Engineer: The target is a lipocalin-like domain-containing protein from Alistipes, possibly just one domain of it.

Target sequence: MKKLFFASLWVLACLTAACSDEKDEPNGESGSVVGEWVFQKNEYYRNGKMIDSFTAVEDEDKMIAVFREDGTFRYYDFPPEEYYDGTYSYDEASGVLVTDDGIEKQSCRAEITVSEMKWIYDEGNDEMLVEYYTRK

Starting minibinder: DRRRSLILFLIWRLHRYVRRNRDIFRRMRRLALDGGDVSDLIEAVADFAEETAGARRPRRARRLIRRILRAAREP

Co-folded model of the target and the binder:
């Protein structure tokens, strides 16, 4: 039987101080959820094929998502005046982004690059919505 | 069709605020996507407006509802 206890302890002890990988990453490498993101477009898929898309042109449709290092977020649903706040978590291994505004949790898969973030929603019945944000 | 795409986009924004009544949102999306009768879409939106009790952000939800109805009624 493998020793789960020692494996957990080994991983904890081995990684935390020496690797300090967090120091290297925050220096402007992208792929971090942290930052300000502007909605650009969405795409709606059915059976793996895009059946609709919408590109934001007017400022009121260019929603802004702000994710902070302290685990808080703000979403401007009608920028610049109207917004709501909450907390979030992002699991880099699974790509799952969860937001919680105190009443409702929402989750999606988020794919993040230097300049772009996609929010991918599985709608069931082979339907999917993809939202595209660009880093401000 | 830009108008249809706008309506679908607004329906999705509305869904973000109101998780309840998923069947109504699914109905609104299908009516908009499949080019169904505009009066059925307007009825679905009206039914939702009556059931917005418990909406977390009712003012913002009403703003989106007005935009959807305006877009659906355009000639």
């Amino acid at each position: 039987m493998k020793k789960l206890f020692f494996a957990s302890l080994w991983v904890l002890a081995c990684l935390t101080a020496a690797c300090s990988d967090e120091k290297d990453e925050p220096n402007g490498e992208s792929g971090s959820v942290v930052g300000e993101w502007v909605f650009q477009k969405n795409e709606y898929y059915r059976n793996g094929k895009m059946i609709d898309s919408f590109t934001a042109v007017e400022d009121e449709d260019k929603m802004i998502a702000v994710f902070r290092e302290d685990g808080t977020f703000r979403y401007y649903d009608f920028p610049p005046e109207e917004y709501y706040d909450g907390t979030y978590s992002y699991d880099e291994a699974s790509g799952v982004l969860v937001t919680d505004d105190g009443i409702e949790k929402q989750s999606c898969r988020a794919e993040i690059t230097v300049s772009e973030m996609k929010w991918i929603y599985d709608e069931g019945n082979d339907e999917m919505l993809v939202e595209y944000y660009t880093r401000k | 069709d830009r108008r249809r795409s706008l309506i679908l986009f607004l329906i999705w924004r509305l869904h973000r605020y109101v998780r309840r009544n998923r069947d109504i949102f699914r109905r609104m999306r299908r009516l908009a996507l499949d080019g169904g009768d505009v009066s059925d879409l307007i009825e679905a939106v009206a039914d939702f407006a009556e059931e917005t009790a418990g909406a977390r952000r009712p003012r913002r939800a009403r703003r989106l509802i007005r935009r959807i109805l305006r877009a659906a009624r355009e000639p």

Analyst: All structures and outcomes here are a model's predictions, plausible but unverified by measurement.

Engineer: What happens with the binder swaps S to R at position 5, R to A at 56 and R to Q at 63?

Analyst: Predicted affinity is much lower. In helix 1, S5 hydrogen-bonds to target D52 and the S53 backbone and rests against F54; arginine offers only a salt bridge to D52. Loop residue 56 still touches target I103, but Q63 in helix 4 gives up packing on target F78 and a salt bridge to E82. A small polar residue may fit position 5 better, though the swaps aren't separated.

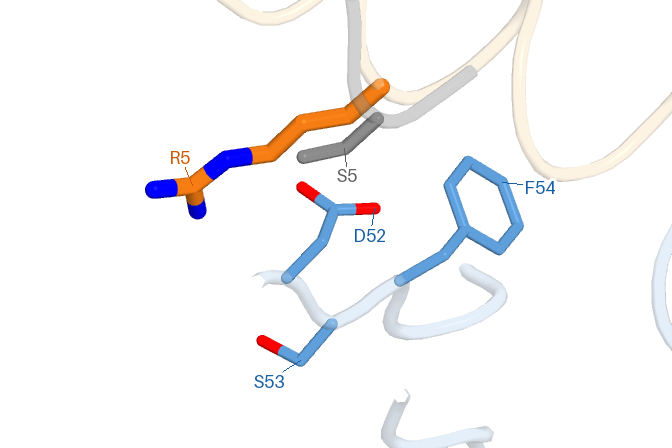
S to R at position 5 near target D52, S53 and F54, with the old side chain gray, the new orange and target residues blue. Here and below, any dashes link polar atoms that lie close in one sampled model; a bond that most other predictions lack is treated as absent in the text.

Engineer: How about R to S at position 4, R to W at 13 and Y to W at 17, all in helix 1?

Analyst: The modelled interface deteriorates sharply, and the binder has no reliable placement. R4 has no lasting contact, but R13 bonds to target D61 and the backbones of E60 and D77, while Y17 hydrogen-bonds to D77 and lies against Y84. Bulky tryptophans probably cannot reproduce that polar network.

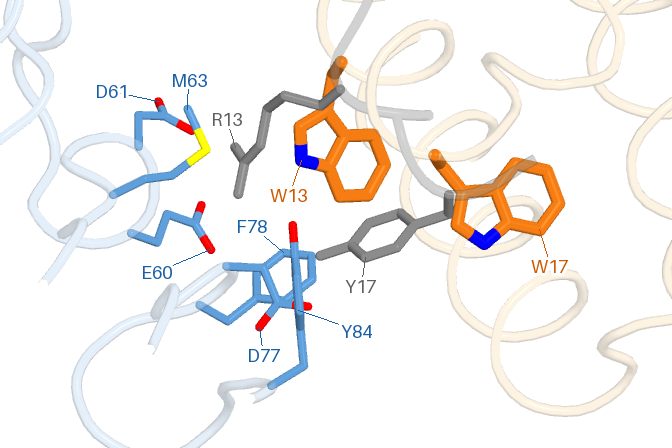
R to W at 13 and Y to W at 17, overlaid on the earlier pose, near target E60, D61, D77 and Y84.

Engineer: And W to F at position 12 alone?

Analyst: Predicted affinity is higher, making this variant the baseline. In helix 1, tryptophan contacts target Y121, E123 and L129 and hydrogen-bonds to E131. Phenylalanine instead sits against target Y44 and L129, and binder R16 gains a backbone hydrogen bond with target Q106. The smaller ring may settle better into this hydrophobic patch.

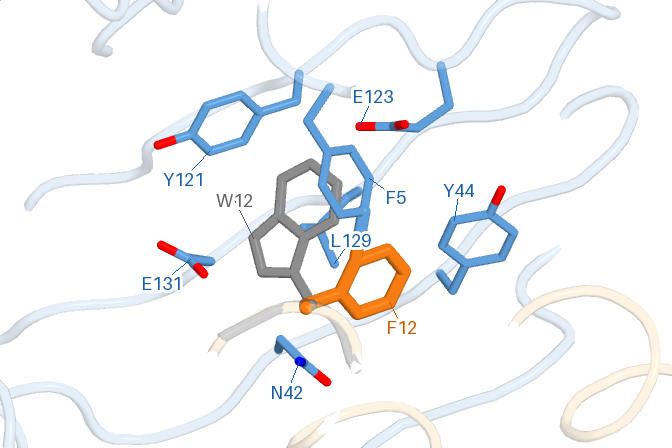
W to F at position 12 among target Y44, Y121, E123, L129 and E131.

Engineer: What does R to L at position 26 do?

Analyst: Predicted affinity is essentially unchanged, so the baseline stays. Neither side chain holds a contact from this spot in helix 2. Binder R60 stops packing against target E82, at no evident cost.

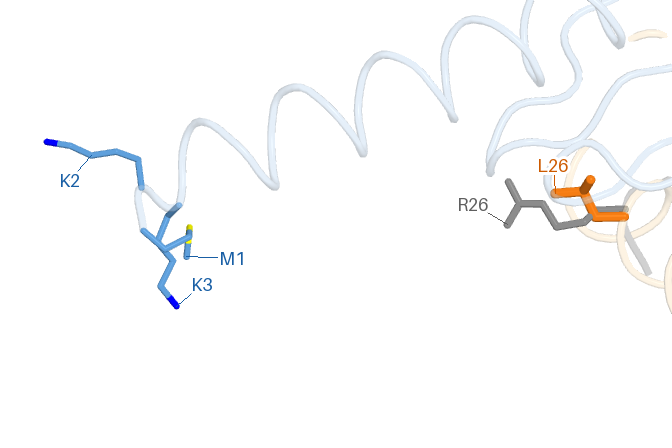
R to L at position 26, with target M1, K2 and K3.

Engineer: Take R to A at position 16, R to G at 29 and D to N at 34.

Analyst: The modelled interface deteriorates. From helix 1, R16 packs against and hydrogen-bonds to target Y75 and pairs with E131; alanine merely grazes E104 and Q106. G29 in helix 2 loses target Y44 and E123, and N34 in a loop loses the salt bridge to target R46. Each swap removes a charge pair, so the blame is unclear.

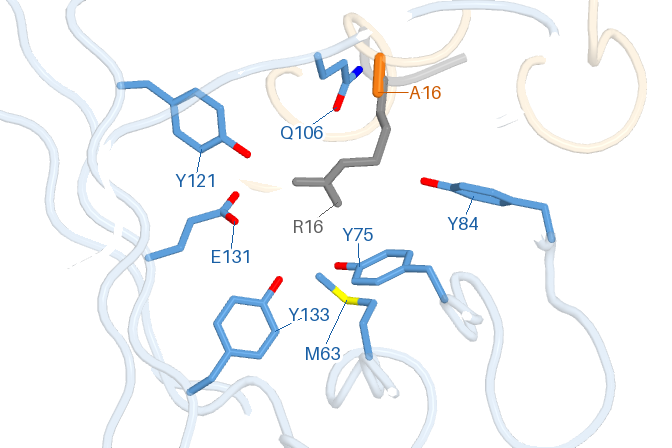
R to A at position 16 near target Y75, Q106 and E131.

Engineer: What about A to V at position 32, R to P at 60 and L to I at 69?

Analyst: The modelled interface improves, and all three swaps carry forward. In helix 4, R60 forms salt bridges with target D77 and E82 and contacts F78 and Y83, whereas proline just rests on E82. Positions 32 and 69 stay off the target, while binder R30 gains a salt bridge to target E127 but nears the positive R46. These contacts don't explain the gain; proline might stiffen the backbone, or the other swaps might help the fold.

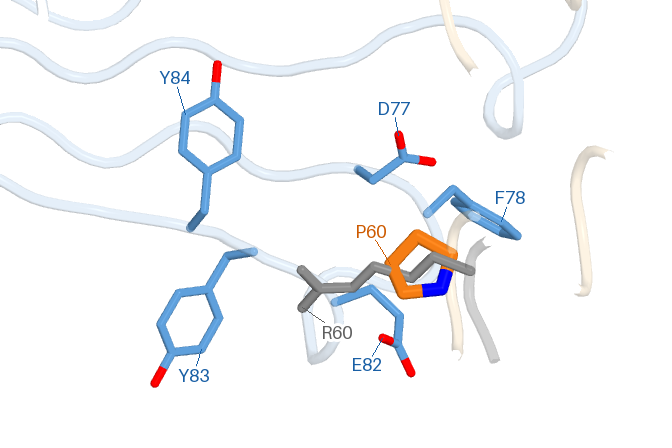
R to P at position 60 beside target D77, F78 and E82.

Engineer: Does R to A at position 70 matter?

Analyst: Predicted affinity holds level, and the baseline stands. Neither residue engages the target from this part of helix 4.

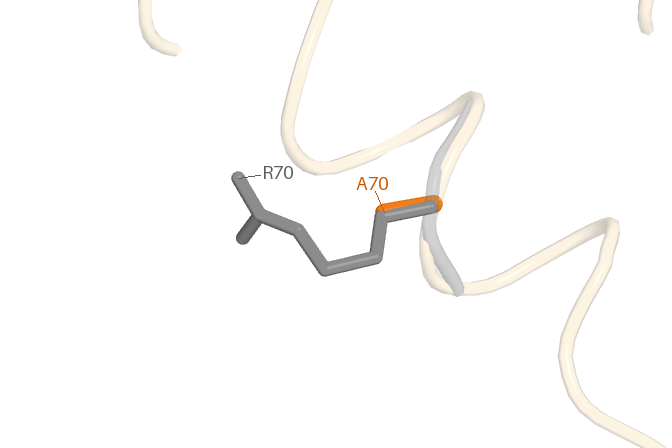
R to A at position 70, with no target residue near enough to draw.

Engineer: Consider L to H at position 6 with R to E at 29.

Analyst: The modelled interface is about as good as before, so neither is kept. In helix 1, histidine retains leucine's contact with target F54 and adds a hydrogen bond to D61. Glutamate loses R29's hold on target Y44, E123 and E127, and puts negative charge near E123. The effects may cancel, or both may be minor.

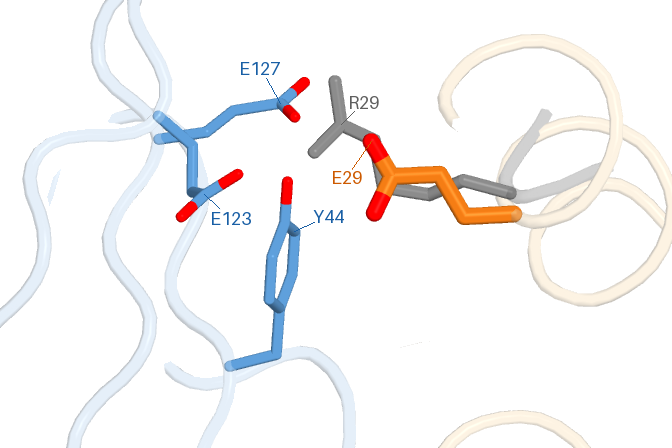
R to E at position 29 near target Y44, E123 and E127.

Engineer: And L to V at position 33?

Analyst: There is no real change in predicted affinity, or in the baseline. From helix 2, both side chains reach target Y44 and I51, so a shorter hydrophobic group seems sufficient.

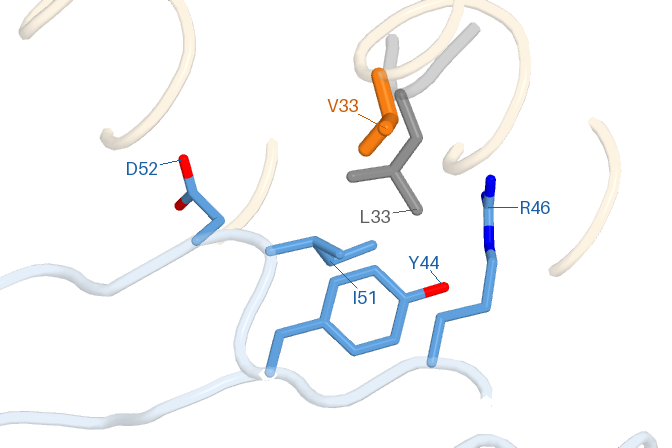
L to V at position 33 beside target Y44 and I51.

Engineer: How do V to F at position 18 and R to H at 57 fare, both in loops?

Analyst: Predicted affinity is higher, and this becomes the baseline. V18 has no lasting contact, and F18 only brushes target E104. H57 grazes target I103, giving up arginine's contact with Y84 and salt bridge to D101. However, binder P58 now meets target Y84, R22 meets target E123, and R63 pairs with target E82. The benefit may come from neighbors resettling, and neither swap can claim it alone.

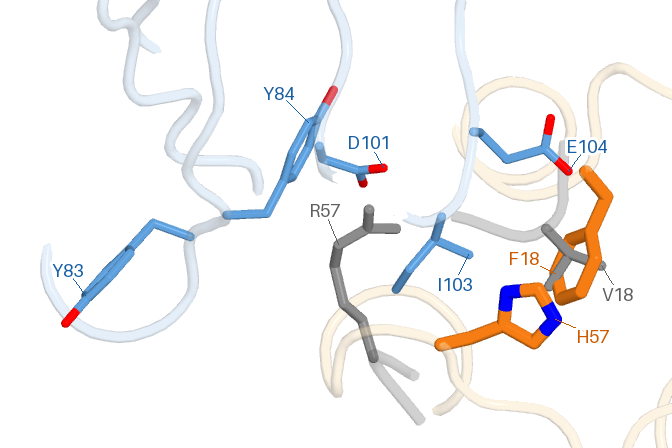
R to H at 57 and V to F at 18 near target Y84, D101, I103 and E104.

Engineer: What follows from L to A at position 6, R to P at 56 and H to Y at 57?

Analyst: The modelled interface neither improves nor deteriorates, so the baseline remains. A6 still touches target F54, and P56 target I103. Tyrosine lies against target Y84 and I103 and hydrogen-bonds to D101, but binder P58 leaves Y84 and R63 loses its bridge to E82. That looks like an even trade.

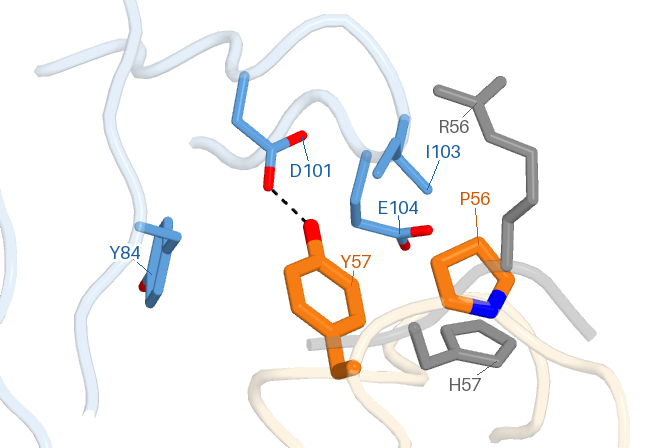
H to Y at 57 and R to P at 56 near target Y84, D101 and I103.

Engineer: Suppose we take F to L at position 12, R to H at 56 and R to N at 63.

Analyst: Predicted affinity is comparable, and none is adopted. Leucine keeps target Y44 and L129, though not E123, suggesting that position 12 needs moderate hydrophobic bulk more than a ring. H56 stays on target I103. N63 keeps target F78 and trades salt bridges with E60 and E82 for a hydrogen bond to E82.

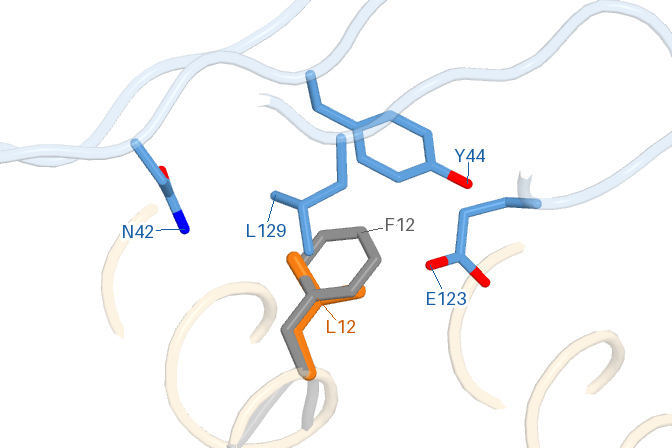
F to L at position 12 near target Y44, E123 and L129.

Engineer: What about H to Q at position 15, R to K at 26 and A to G at 49?

Analyst: No clear shift in predicted affinity, so we keep the baseline. In helix 1, Q15 hydrogen-bonds to target E123, which histidine only skims, but binder R19 loses its salt bridge there, perhaps offsetting that. Position 26 remains marginal, and 49 in helix 3 stays off the target.

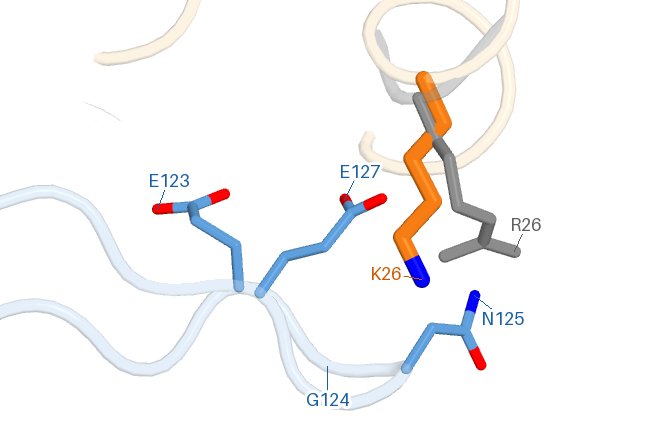
R to K at position 26 near target E123, G124, N125 and E127.

Engineer: And F to M at position 9, R to M at 20 and L to R at 64?

Analyst: Predicted affinity is far lower, with no dependable docking arrangement. In the baseline, F9 in helix 1 nestles among target F39, F54, D61 and M63, loop residue R20 pairs with target E104, and L64 in helix 4 covers target F78. Flexible methionine may fill the aromatic pocket poorly, and arginine may be a poor cover for F78, but any of the swaps could be responsible.

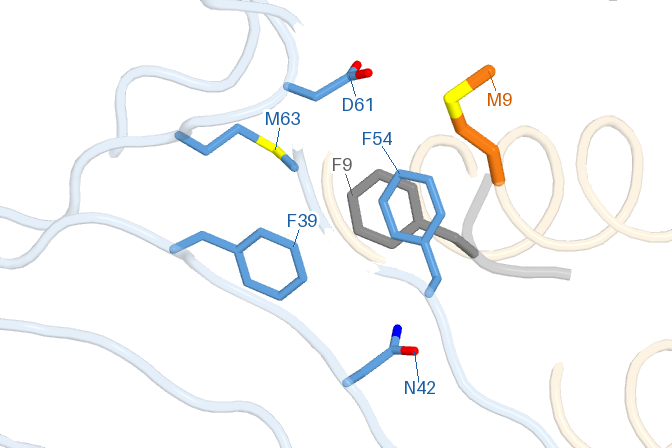
F to M at position 9 among target F39, F54, D61 and M63.

Engineer: How about R to A at position 2, L to R at 6 and D to E at 34?

Analyst: The modelled interface holds steady, as does the baseline. A2 loses target F54 and the T55 backbone, and E34 loses target R46. R6 stays on target F54 and adds a salt bridge to E60, which may compensate.

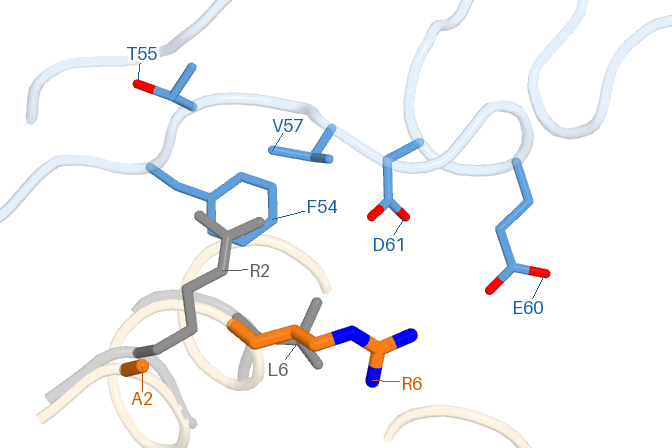
L to R at 6 and R to A at 2 near target F54, T55 and E60.

Engineer: What does L to V at position 33 do on this baseline?

Analyst: Predicted affinity is about the same, and leucine stays. Both residues contact target Y44, so the extra carbon appears to add little.

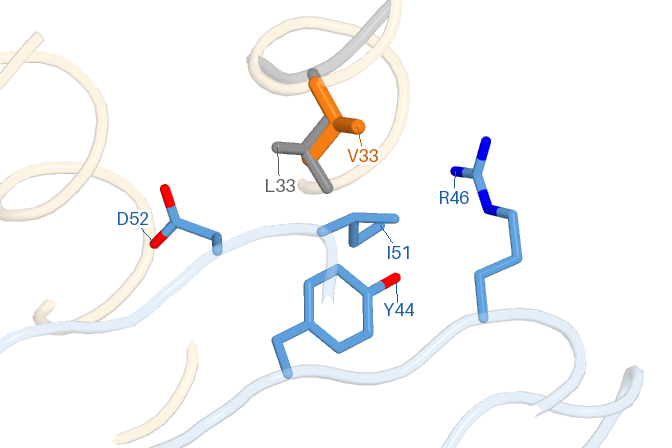
L to V at position 33 near target Y44, R46 and I51.

Engineer: Which design comes out best overall?

Analyst: The current baseline, which carries F12, F18, V32, H57, P60 and I69. Its predicted affinity is far higher than the starting design's, and its modelled interface is confident.

Final sequence: DRRRSLILFLIFRLHRYFRRNRDIFRRMRRLVLDGGDVSDLIEAVADFAEETAGARHPRPARRLIRRIIRAAREP

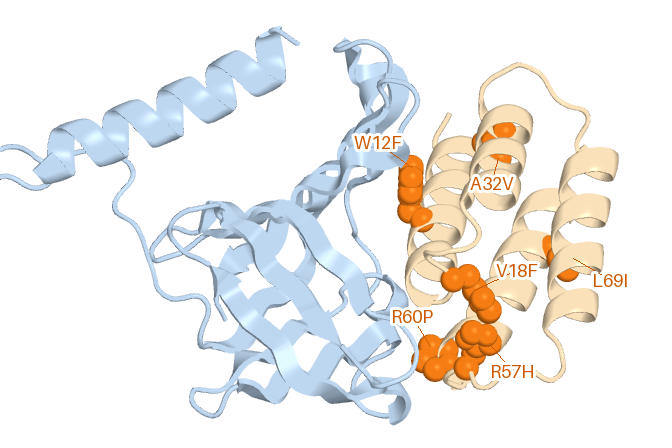
The final complex, with the target pale blue, the binder pale orange and side chains that differ from the start as orange spheres.

Engineer: So what does this target want from a binder?

Analyst: The predictions favor an interface carried by helix 1. Position 12 wants a medium-sized hydrophobic residue against target Y44 and L129, with phenylalanine preferred to tryptophan. They also favor keeping small, polar S5 at target D52 and S53, aromatic F9 between target F39 and F54, R13 at target D61 and D77, R16 at target Y75 and E131, and Y17 at target D77 and Y84. In helix 4, hydrophobic L64 covers target F78. The evidence for keeping these comes from grouped swaps, so their individual importance is uncertain.

Binder positions 6, 26, 33, 56 and 70 look tolerant. Although the target surface is acidic, more salt bridges are not automatically better: improved variants drop them at 57 and 60. The predictions argue against crowding positions 5, 13 and 17 with bulkier residues, stripping the charged side chain from 16, or disturbing the hydrophobic contacts at 9 and 64.